The target, a dinitrogenase iron-molybdenum cofactor biosynthesis protein from Treponema: MAYKIAIGTSDKKSVNLHFGEIESVSVYEVNESDGSYSFLEERKITRDPEKEECESGCSCGSNFAVKVGEVVSDCTYFLVAKIGPKPHRLLQENKVNCLEAPFEIEEAVSKLNGYYISHKKRESHVF

The starting binder, a nanobody of 113 residues: DVQLVESGGGLVQPGGSLRLSCAASESLFDKMDLAWYRQGPGEQRELVAVIILRTMKPYADSVKGRFTISRDNAKNMVYLLMSNLRPEDTAVYYCNRWEGSPWGQGTQVTVSS

Predicted complex (target, then binder):
């Protein structure tokens, strides 16, 4: 069994992009059984130029967060280096589990897969 | 061995809020991945929330958006803020290192009218 994870990364080694800086996400497939992962694709995030204007009271992060949520809707987790509370809440509303994980990808994925297995096996007799 | 002591449980009405506390007895707290678990009547213990690598805070789907895990390293404390509580959240709640230590006594949370 496998699941997808989206990562804000500029170098495919570290989770190093803040949510607001993301122009694309790197999507990986993670093997549940051993936590191994492989790159699947890079997905571009298209900003709406008409909505990038930051007027008084504007919610540039709101439109962007909704767009990002759609792009990563098939991913179990979305890792970024940092995210503010408003876009984080909007991603939750789109059922995207966004996590601040400013670490090397290998370390973050390994730890997170341990959690994924524990959560999936909450009624399990293993562990 | 690190000892972790849970407190803050009680009886609360549906829709209410409660904050659980977990106190560590030792100074190695900073290096721990810390978690809250719960065990409902007749059920196995399940992982509810964890802080991994200090910042990653995944939650069980059943509590996501309602519960918040946090830590205070200066006080060697972990917290679980529970809001919009439901009868199915009724359980004994345990704090532990994510990869396991001896279990404490836990703290009972009962959500009932």
């Amino acid at each position: 069994m496998a699941y997808k994870i989206a990562i804000g990364t500029s170098d495919k080694k570290s989770v190093n992009l803040h949510f607001g800086e993301i122009e694309s996400v790197s999507v990986y497939e993670v093997n549940e059984s051993d936590g191994s992962y492989s790159f699947l694709e890079e997905r571009k995030i298209t900003r709406d130029p008409e909505k990038e204007e930051c007027e008084s009271g504007c919610s540039c992060g709101s439109n962007f967060a909704v767009k990002v949520g759609e792009v990563v809707s098939d991913c179990t987790y979305f890792l970024v280096a940092k995210i503010g509370p408003k876009p984080h809440r909007l991603l939750q509303e789109n059922k995207v589990n966004c996590l601040e994980a400013p670490f090397e990808i290998e370390e973050a994925v390994s730890k997170l897969n341990g959690y994924y297995i524990s959560h999936k096996k909450r009624e399990s007799h293993v562990f | 061995d690190v000892q972790l002591v849970e407190s803050g449980g009680g009886l609360v009405q549906p829709g209410g809020s409660l904050r659980l506390s977990c106190a560590a007895s030792e100074s190695l707290f900073d290096k721990m991945d810390l978690a809250w678990y719960r065990q409902g009547p007749g059920e196995q213990r399940e992982l509810v929330a964890v802080i991994i690598l200090r910042t990653m805070k995944p939650y069980a789907d059943s509590v996501k958006g309602r519960f918040t895990i946090s830590r205070d390293n200066a006080k060697n404390m972990v917290y679980l803020l529970m809001s919009n509580l439901r009868p199915e959240d009724t359980a004994v709640y345990y704090c532990n290192r994510w990869e396991g230590s001896p279990w404490g006594q836990g703290t009972q949370v009962t959500v009932s009218s």

The site lay along a target helix bearing Glu107, Ala108, Lys111, Leu112 and Tyr115, and extended onto the neighbouring strand and loop, from Leu99 to Phe103. The nanobody met it mainly through CDR2, with further contacts from CDR1, CDR3 and the framework. Residues are numbered sequentially along each chain, without an antibody numbering scheme.

Nothing was measured: every structure was predicted, and every outcome was inferred from those predictions. Each mutant was made from, and compared with, the best design so far, called the template.

## Mutant 1

Binder Asp33 to Ser was combined with Ile52 to Val. The aspartate had formed a salt bridge with target Lys111, and the isoleucine had rested against Lys111 and Tyr115. Predicted affinity fell sharply, and no reliable binding pose emerged. Losing the charge pair, shrinking the hydrophobic contact or both could have been responsible.

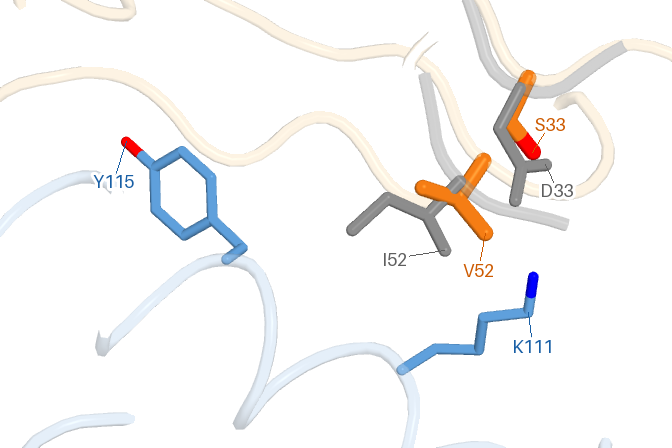
Asp33 to Ser and Ile52 to Val on the template's pose, with old side chains gray, new ones orange, and target Lys111 and Tyr115 blue. In every panel, a dashed line is a polar contact in that particular model; a bond that most other predictions lack is treated as absent in the text.

## Mutant 2

Lys57 to Leu changed a CDR2 residue that only grazed target Leu99. The mutant scored below the template and could not be placed with confidence. So slight a contact did not explain the loss.

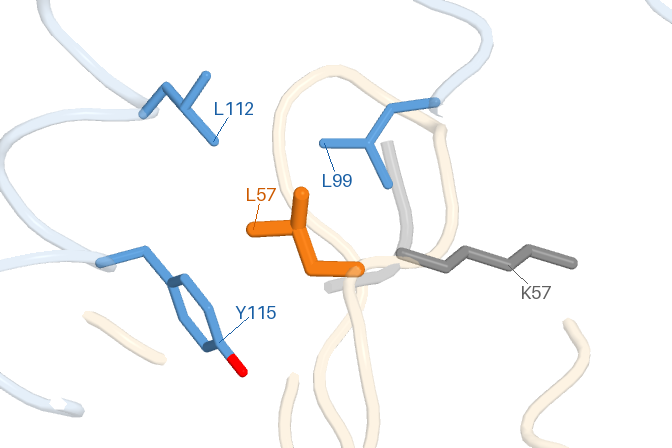
Lys57 to Leu, with target Leu99, Leu112 and Tyr115.

## Mutant 3

Leu53 to Ile reshaped a CDR2 side chain lying against target Phe103, Glu107 and Lys111. The edit was expected to hurt, and the pose became uncertain. Since the two residues are isomers, isoleucine's branching nearer the backbone may have suited this surface less well.

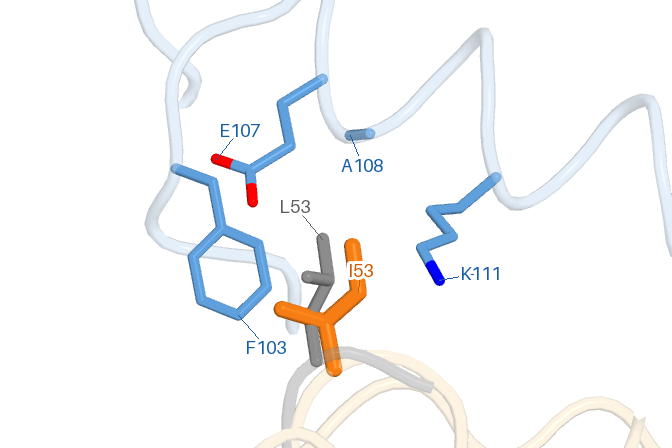
Leu53 to Ile, with target Phe103, Glu107, Ala108 and Lys111.

## Mutant 4

Ile52 to Asn and Lys57 to Asn came together in CDR2. Ile52 had contacted target Lys111 and Tyr115, while Lys57 had brushed Leu99. The result was a far poorer predicted binder, with no dependable pose. A polar amide probably suited the hydrophobic contact at position 52 badly, although neither edit was tested alone.

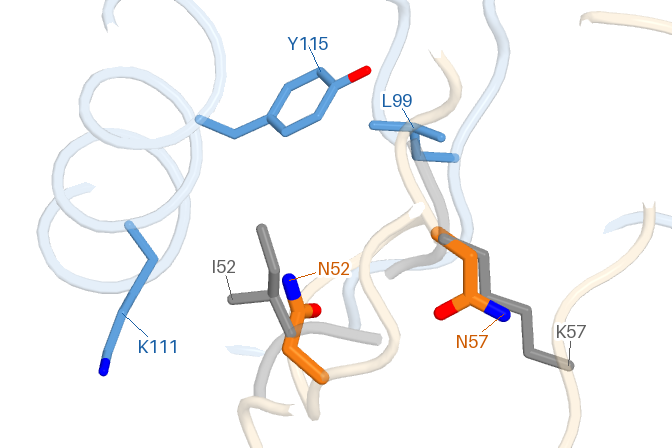
Ile52 to Asn and Lys57 to Asn on the template's pose, with target Leu99, Lys111 and Tyr115.

## Mutant 5

Asp33 to Pro replaced the CDR1 salt-bridge partner of target Lys111. It was predicted to be highly damaging, and the binder's placement was unresolved. Proline carries no charge and also constrains the backbone, so either property might have mattered.

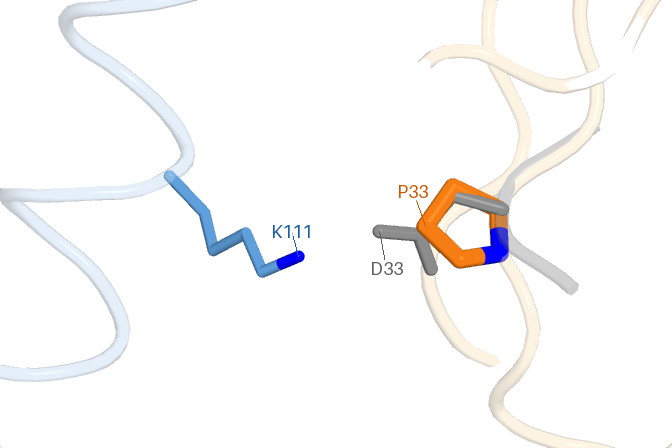
Asp33 to Pro on the template's pose, with target Lys111.

## Mutant 6

Met56 to Glu altered a CDR2 residue nestled against target Ala101 and Ala108. The mutant scored far below the template and gave no trustworthy pose. Burying a carboxylate among nonpolar side chains was the likely cost, since they cannot replace the water it gives up.

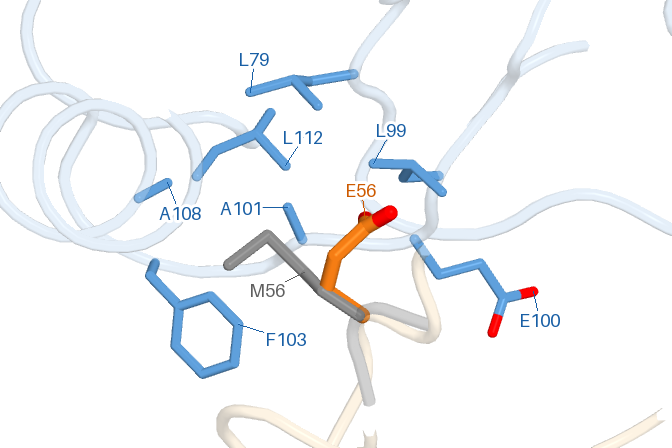
Met56 to Glu on the template's pose, with target residues including Leu99, Ala101, Phe103, Ala108 and Leu112.

## Mutant 7

Pro58 to Arg exchanged a CDR2 residue that sat against target Leu112 and Tyr115. Predicted affinity fell, and the new contacts could not be established. A long, charged side chain was probably a poor match for this largely hydrophobic patch.

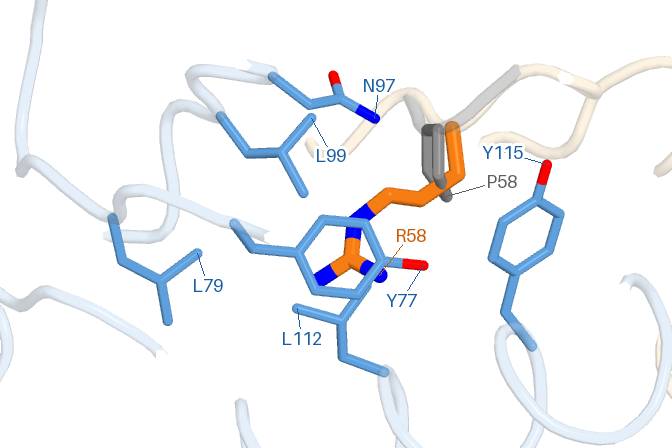
Pro58 to Arg on the template's pose, with target residues including Tyr77, Leu99, Leu112 and Tyr115.

## Mutant 8

Asp33 to Glu added one methylene to the binder side chain paired with target Lys111. Predicted affinity rose greatly, and this mutant became the template. The salt bridge persisted, perhaps with better geometry thanks to the longer reach. The gain came even though binder Asp61 now lay near the similarly charged target Glu123.

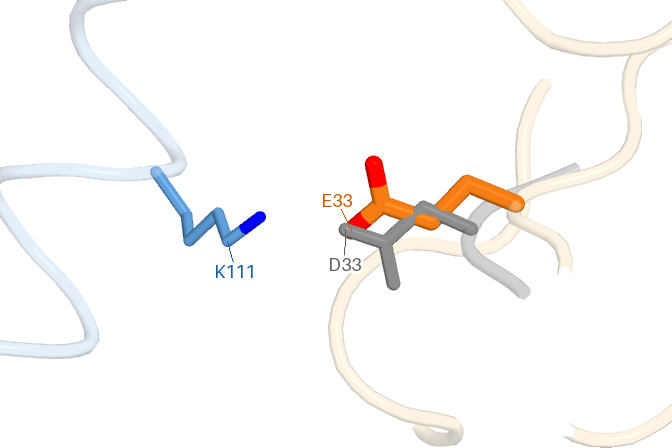
Asp33 to Glu, with target Lys111.

## Mutant 9

Binder Glu33 to Ile was paired with Thr55 to Ser. Glu33 had held the salt bridge to target Lys111, while Thr55 had leaned on Glu100 and hydrogen-bonded to its backbone. The pair was expected to hurt badly, and no clear pose was found. The result resembled the other removals of charge at position 33, though losing threonine's methyl group may also have contributed.

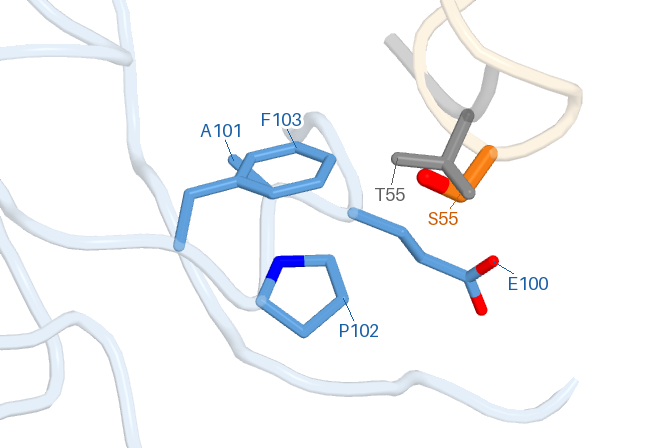
Thr55 to Ser on the template's pose, with target Glu100, Ala101, Pro102 and Phe103.

## Mutant 10

Trp98 to Tyr changed the CDR3 ring that lay against target Gly114 and Tyr115. This was a much poorer predicted binder, and its position was uncertain. In this template, the smaller ring may have been unable to replace tryptophan's broad contact.

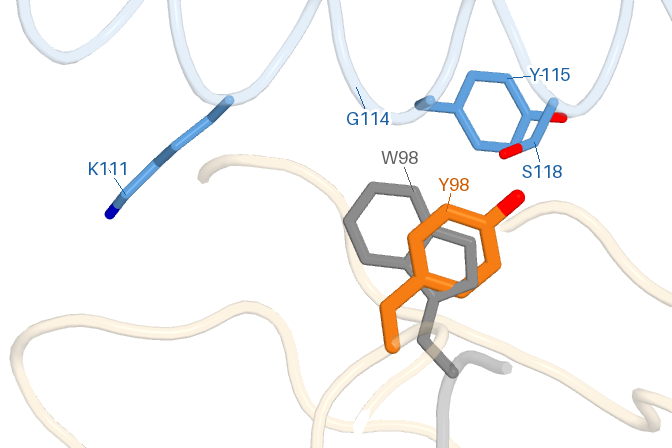
Trp98 to Tyr, with target Lys111, Gly114, Tyr115 and Ser118.

## Mutant 11

Leu53 to Tyr and Tyr59 to Phe both fell within CDR2. Leu53 had contacted target Phe103, Glu107 and Lys111, whereas Tyr59 only skimmed Tyr115. Predicted affinity fell steeply, leaving no convincing pose. A bulky ring at position 53 may have crowded the interface, but that edit was not isolated.

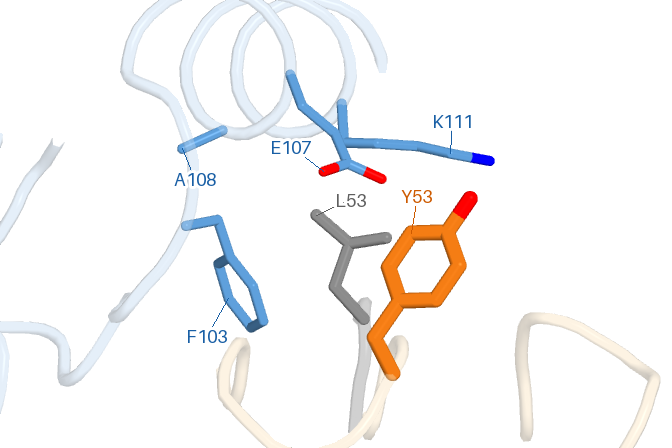
Leu53 to Tyr on the template's pose, with target Phe103, Glu107, Ala108 and Lys111.

## Mutant 12

Tyr59 to Phe was then made alone, at the binder residue that skimmed target Tyr115. It scored below the template, though less severely than the double mutant. Phe59 kept the same marginal contact, and binder Asp61 was no longer close to target Glu123. Neither observation accounted for the decline.

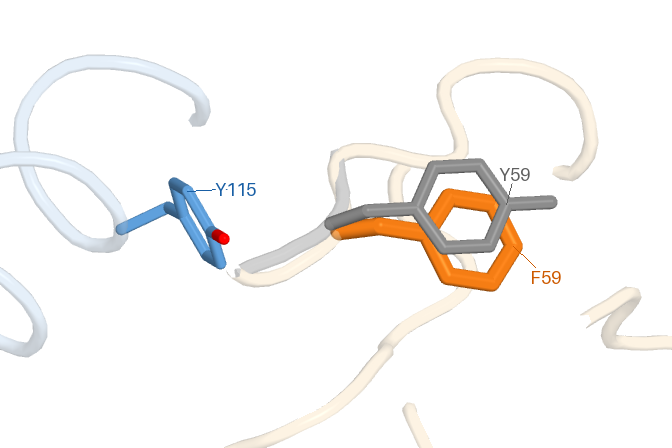
Tyr59 to Phe, with target Tyr115.

## Mutant 13

Glu99 to Thr replaced a CDR3 residue that just reached target Ser118. The edit was predicted to be very damaging. Thr99 made no consistent target contact, although binder Glu33 gained packing against Lys111. These small changes left the size of the loss unexplained.

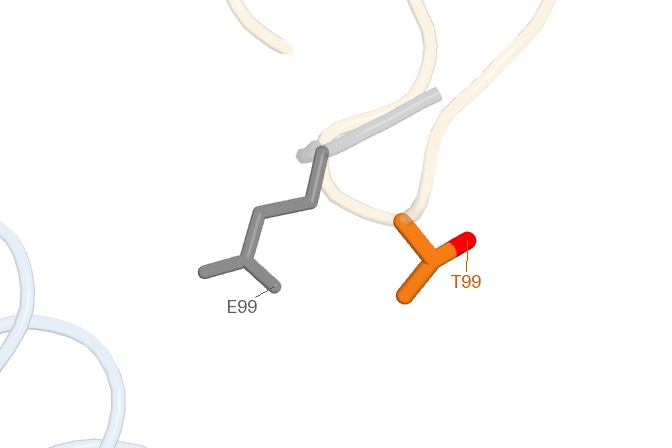
Glu99 to Thr, with the template laid onto the mutant's pose and no target residue near enough to draw.

## Mutant 14

Ile52 to Leu and Pro58 to Leu were combined in CDR2. In the template, Ile52 touched target Lys111 and Tyr115, and Pro58 touched Tyr115. The pair was predicted to be advantageous and was carried forward as the new template.

Leu58 reached target Tyr77, Leu99, Leu112 and Tyr115. Leu52 rested on Lys111, which also gained packing from binder Glu33. Fuller coverage of the hydrophobic patch by Leu58 was a plausible reason, but the two edits' contributions could not be separated.

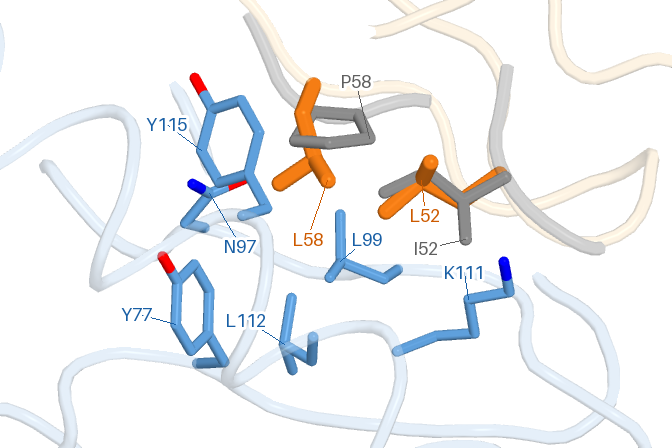
Ile52 to Leu and Pro58 to Leu, with target Tyr77, Asn97, Leu99, Lys111, Leu112 and Tyr115.

## Mutant 15

Binder Trp98 to Tyr was tried on this template, where the tryptophan still lay against target Gly114 and Tyr115. Predicted affinity rose, and the edit was kept. Tyr98 contacted target Tyr115 and His119, and framework Leu47 also met His119.

The same edit had been expected to hurt badly in mutant 10. The two backgrounds differed only at positions 52 and 58, so the leucines may have seated the binder in a way that suited tyrosine.

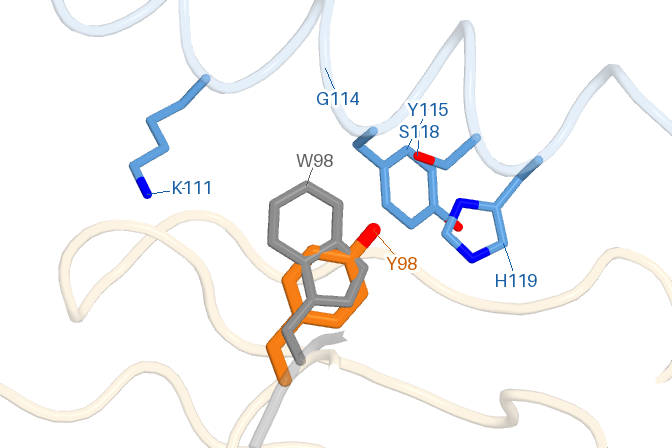
Trp98 to Tyr, with target Lys111, Gly114, Tyr115, Ser118 and His119.

## Mutant 16

Met56 to Ile and Leu58 to Val put two beta-branched residues into CDR2. Met56 had touched target Ala101, Ala108 and Leu112, and Leu58 had spanned Tyr77, Leu99, Leu112 and Tyr115. The mutant scored far below the template.

Ile56 contacted Leu99, Ala101 and Phe103, while Val58 retained only Leu99 and Tyr115. Binder Thr55 lost its hydrogen bond to the Glu100 backbone and its packing against Glu100 and Pro102. Together, the shorter side chains probably lacked the reach to fill the space between strand and helix.

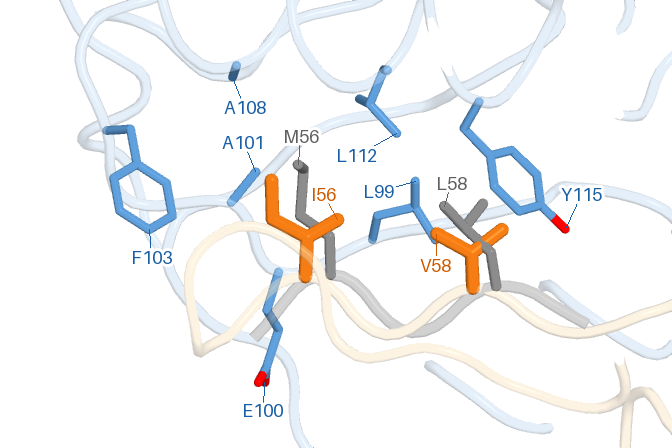
Met56 to Ile and Leu58 to Val, with target residues including Leu99, Ala101, Phe103, Ala108, Leu112 and Tyr115.

## The final design

Mutant 15 was the best overall and a far better predicted binder than the start, with a confidently modelled interface. It carried Asp33 to Glu, Ile52 to Leu, Pro58 to Leu and Trp98 to Tyr.

Its sequence: DVQLVESGGGLVQPGGSLRLSCAASESLFDKMELAWYRQGPGEQRELVAVILLRTMKLYADSVKGRFTISRDNAKNMVYLLMSNLRPEDTAVYYCNRYEGSPWGQGTQVTVSS

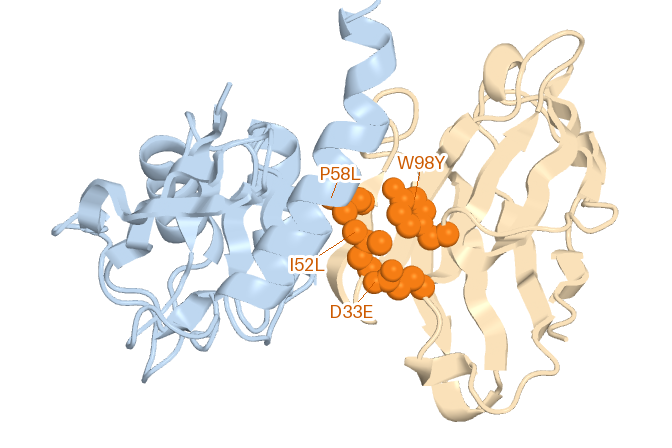
The final complex, with the target pale blue, the binder pale orange and side chains differing from the start as orange spheres.

The predictions favored an acidic residue at binder position 33, preferably glutamate, to pair with target Lys111. Beside that charge pair, they favored nonpolar CDR2 side chains of particular shapes: Leu53 against target Phe103, Glu107 and Lys111, Met56 reaching Ala101, Ala108 and Leu112, and Leu58 spanning Tyr77, Leu99, Leu112 and Tyr115.

Target Tyr115 was the hub of the final model, also contacted by binder Leu47, Val50, Leu52 and Tyr98. Tyrosine was preferred to tryptophan at position 98 only with leucines at 52 and 58. Binder Thr55 and Glu99 supplied hydrogen bonds, to the target's Glu100 backbone and Ser118 respectively.

The predictions argued against removing the acid at 33 or 99, placing glutamate at 56 or arginine at 58, and using beta-branched residues at 53 or at 56 and 58 together. They also favored keeping Lys57 and Tyr59, whose slight contacts gave little sign of the predicted cost of replacing them.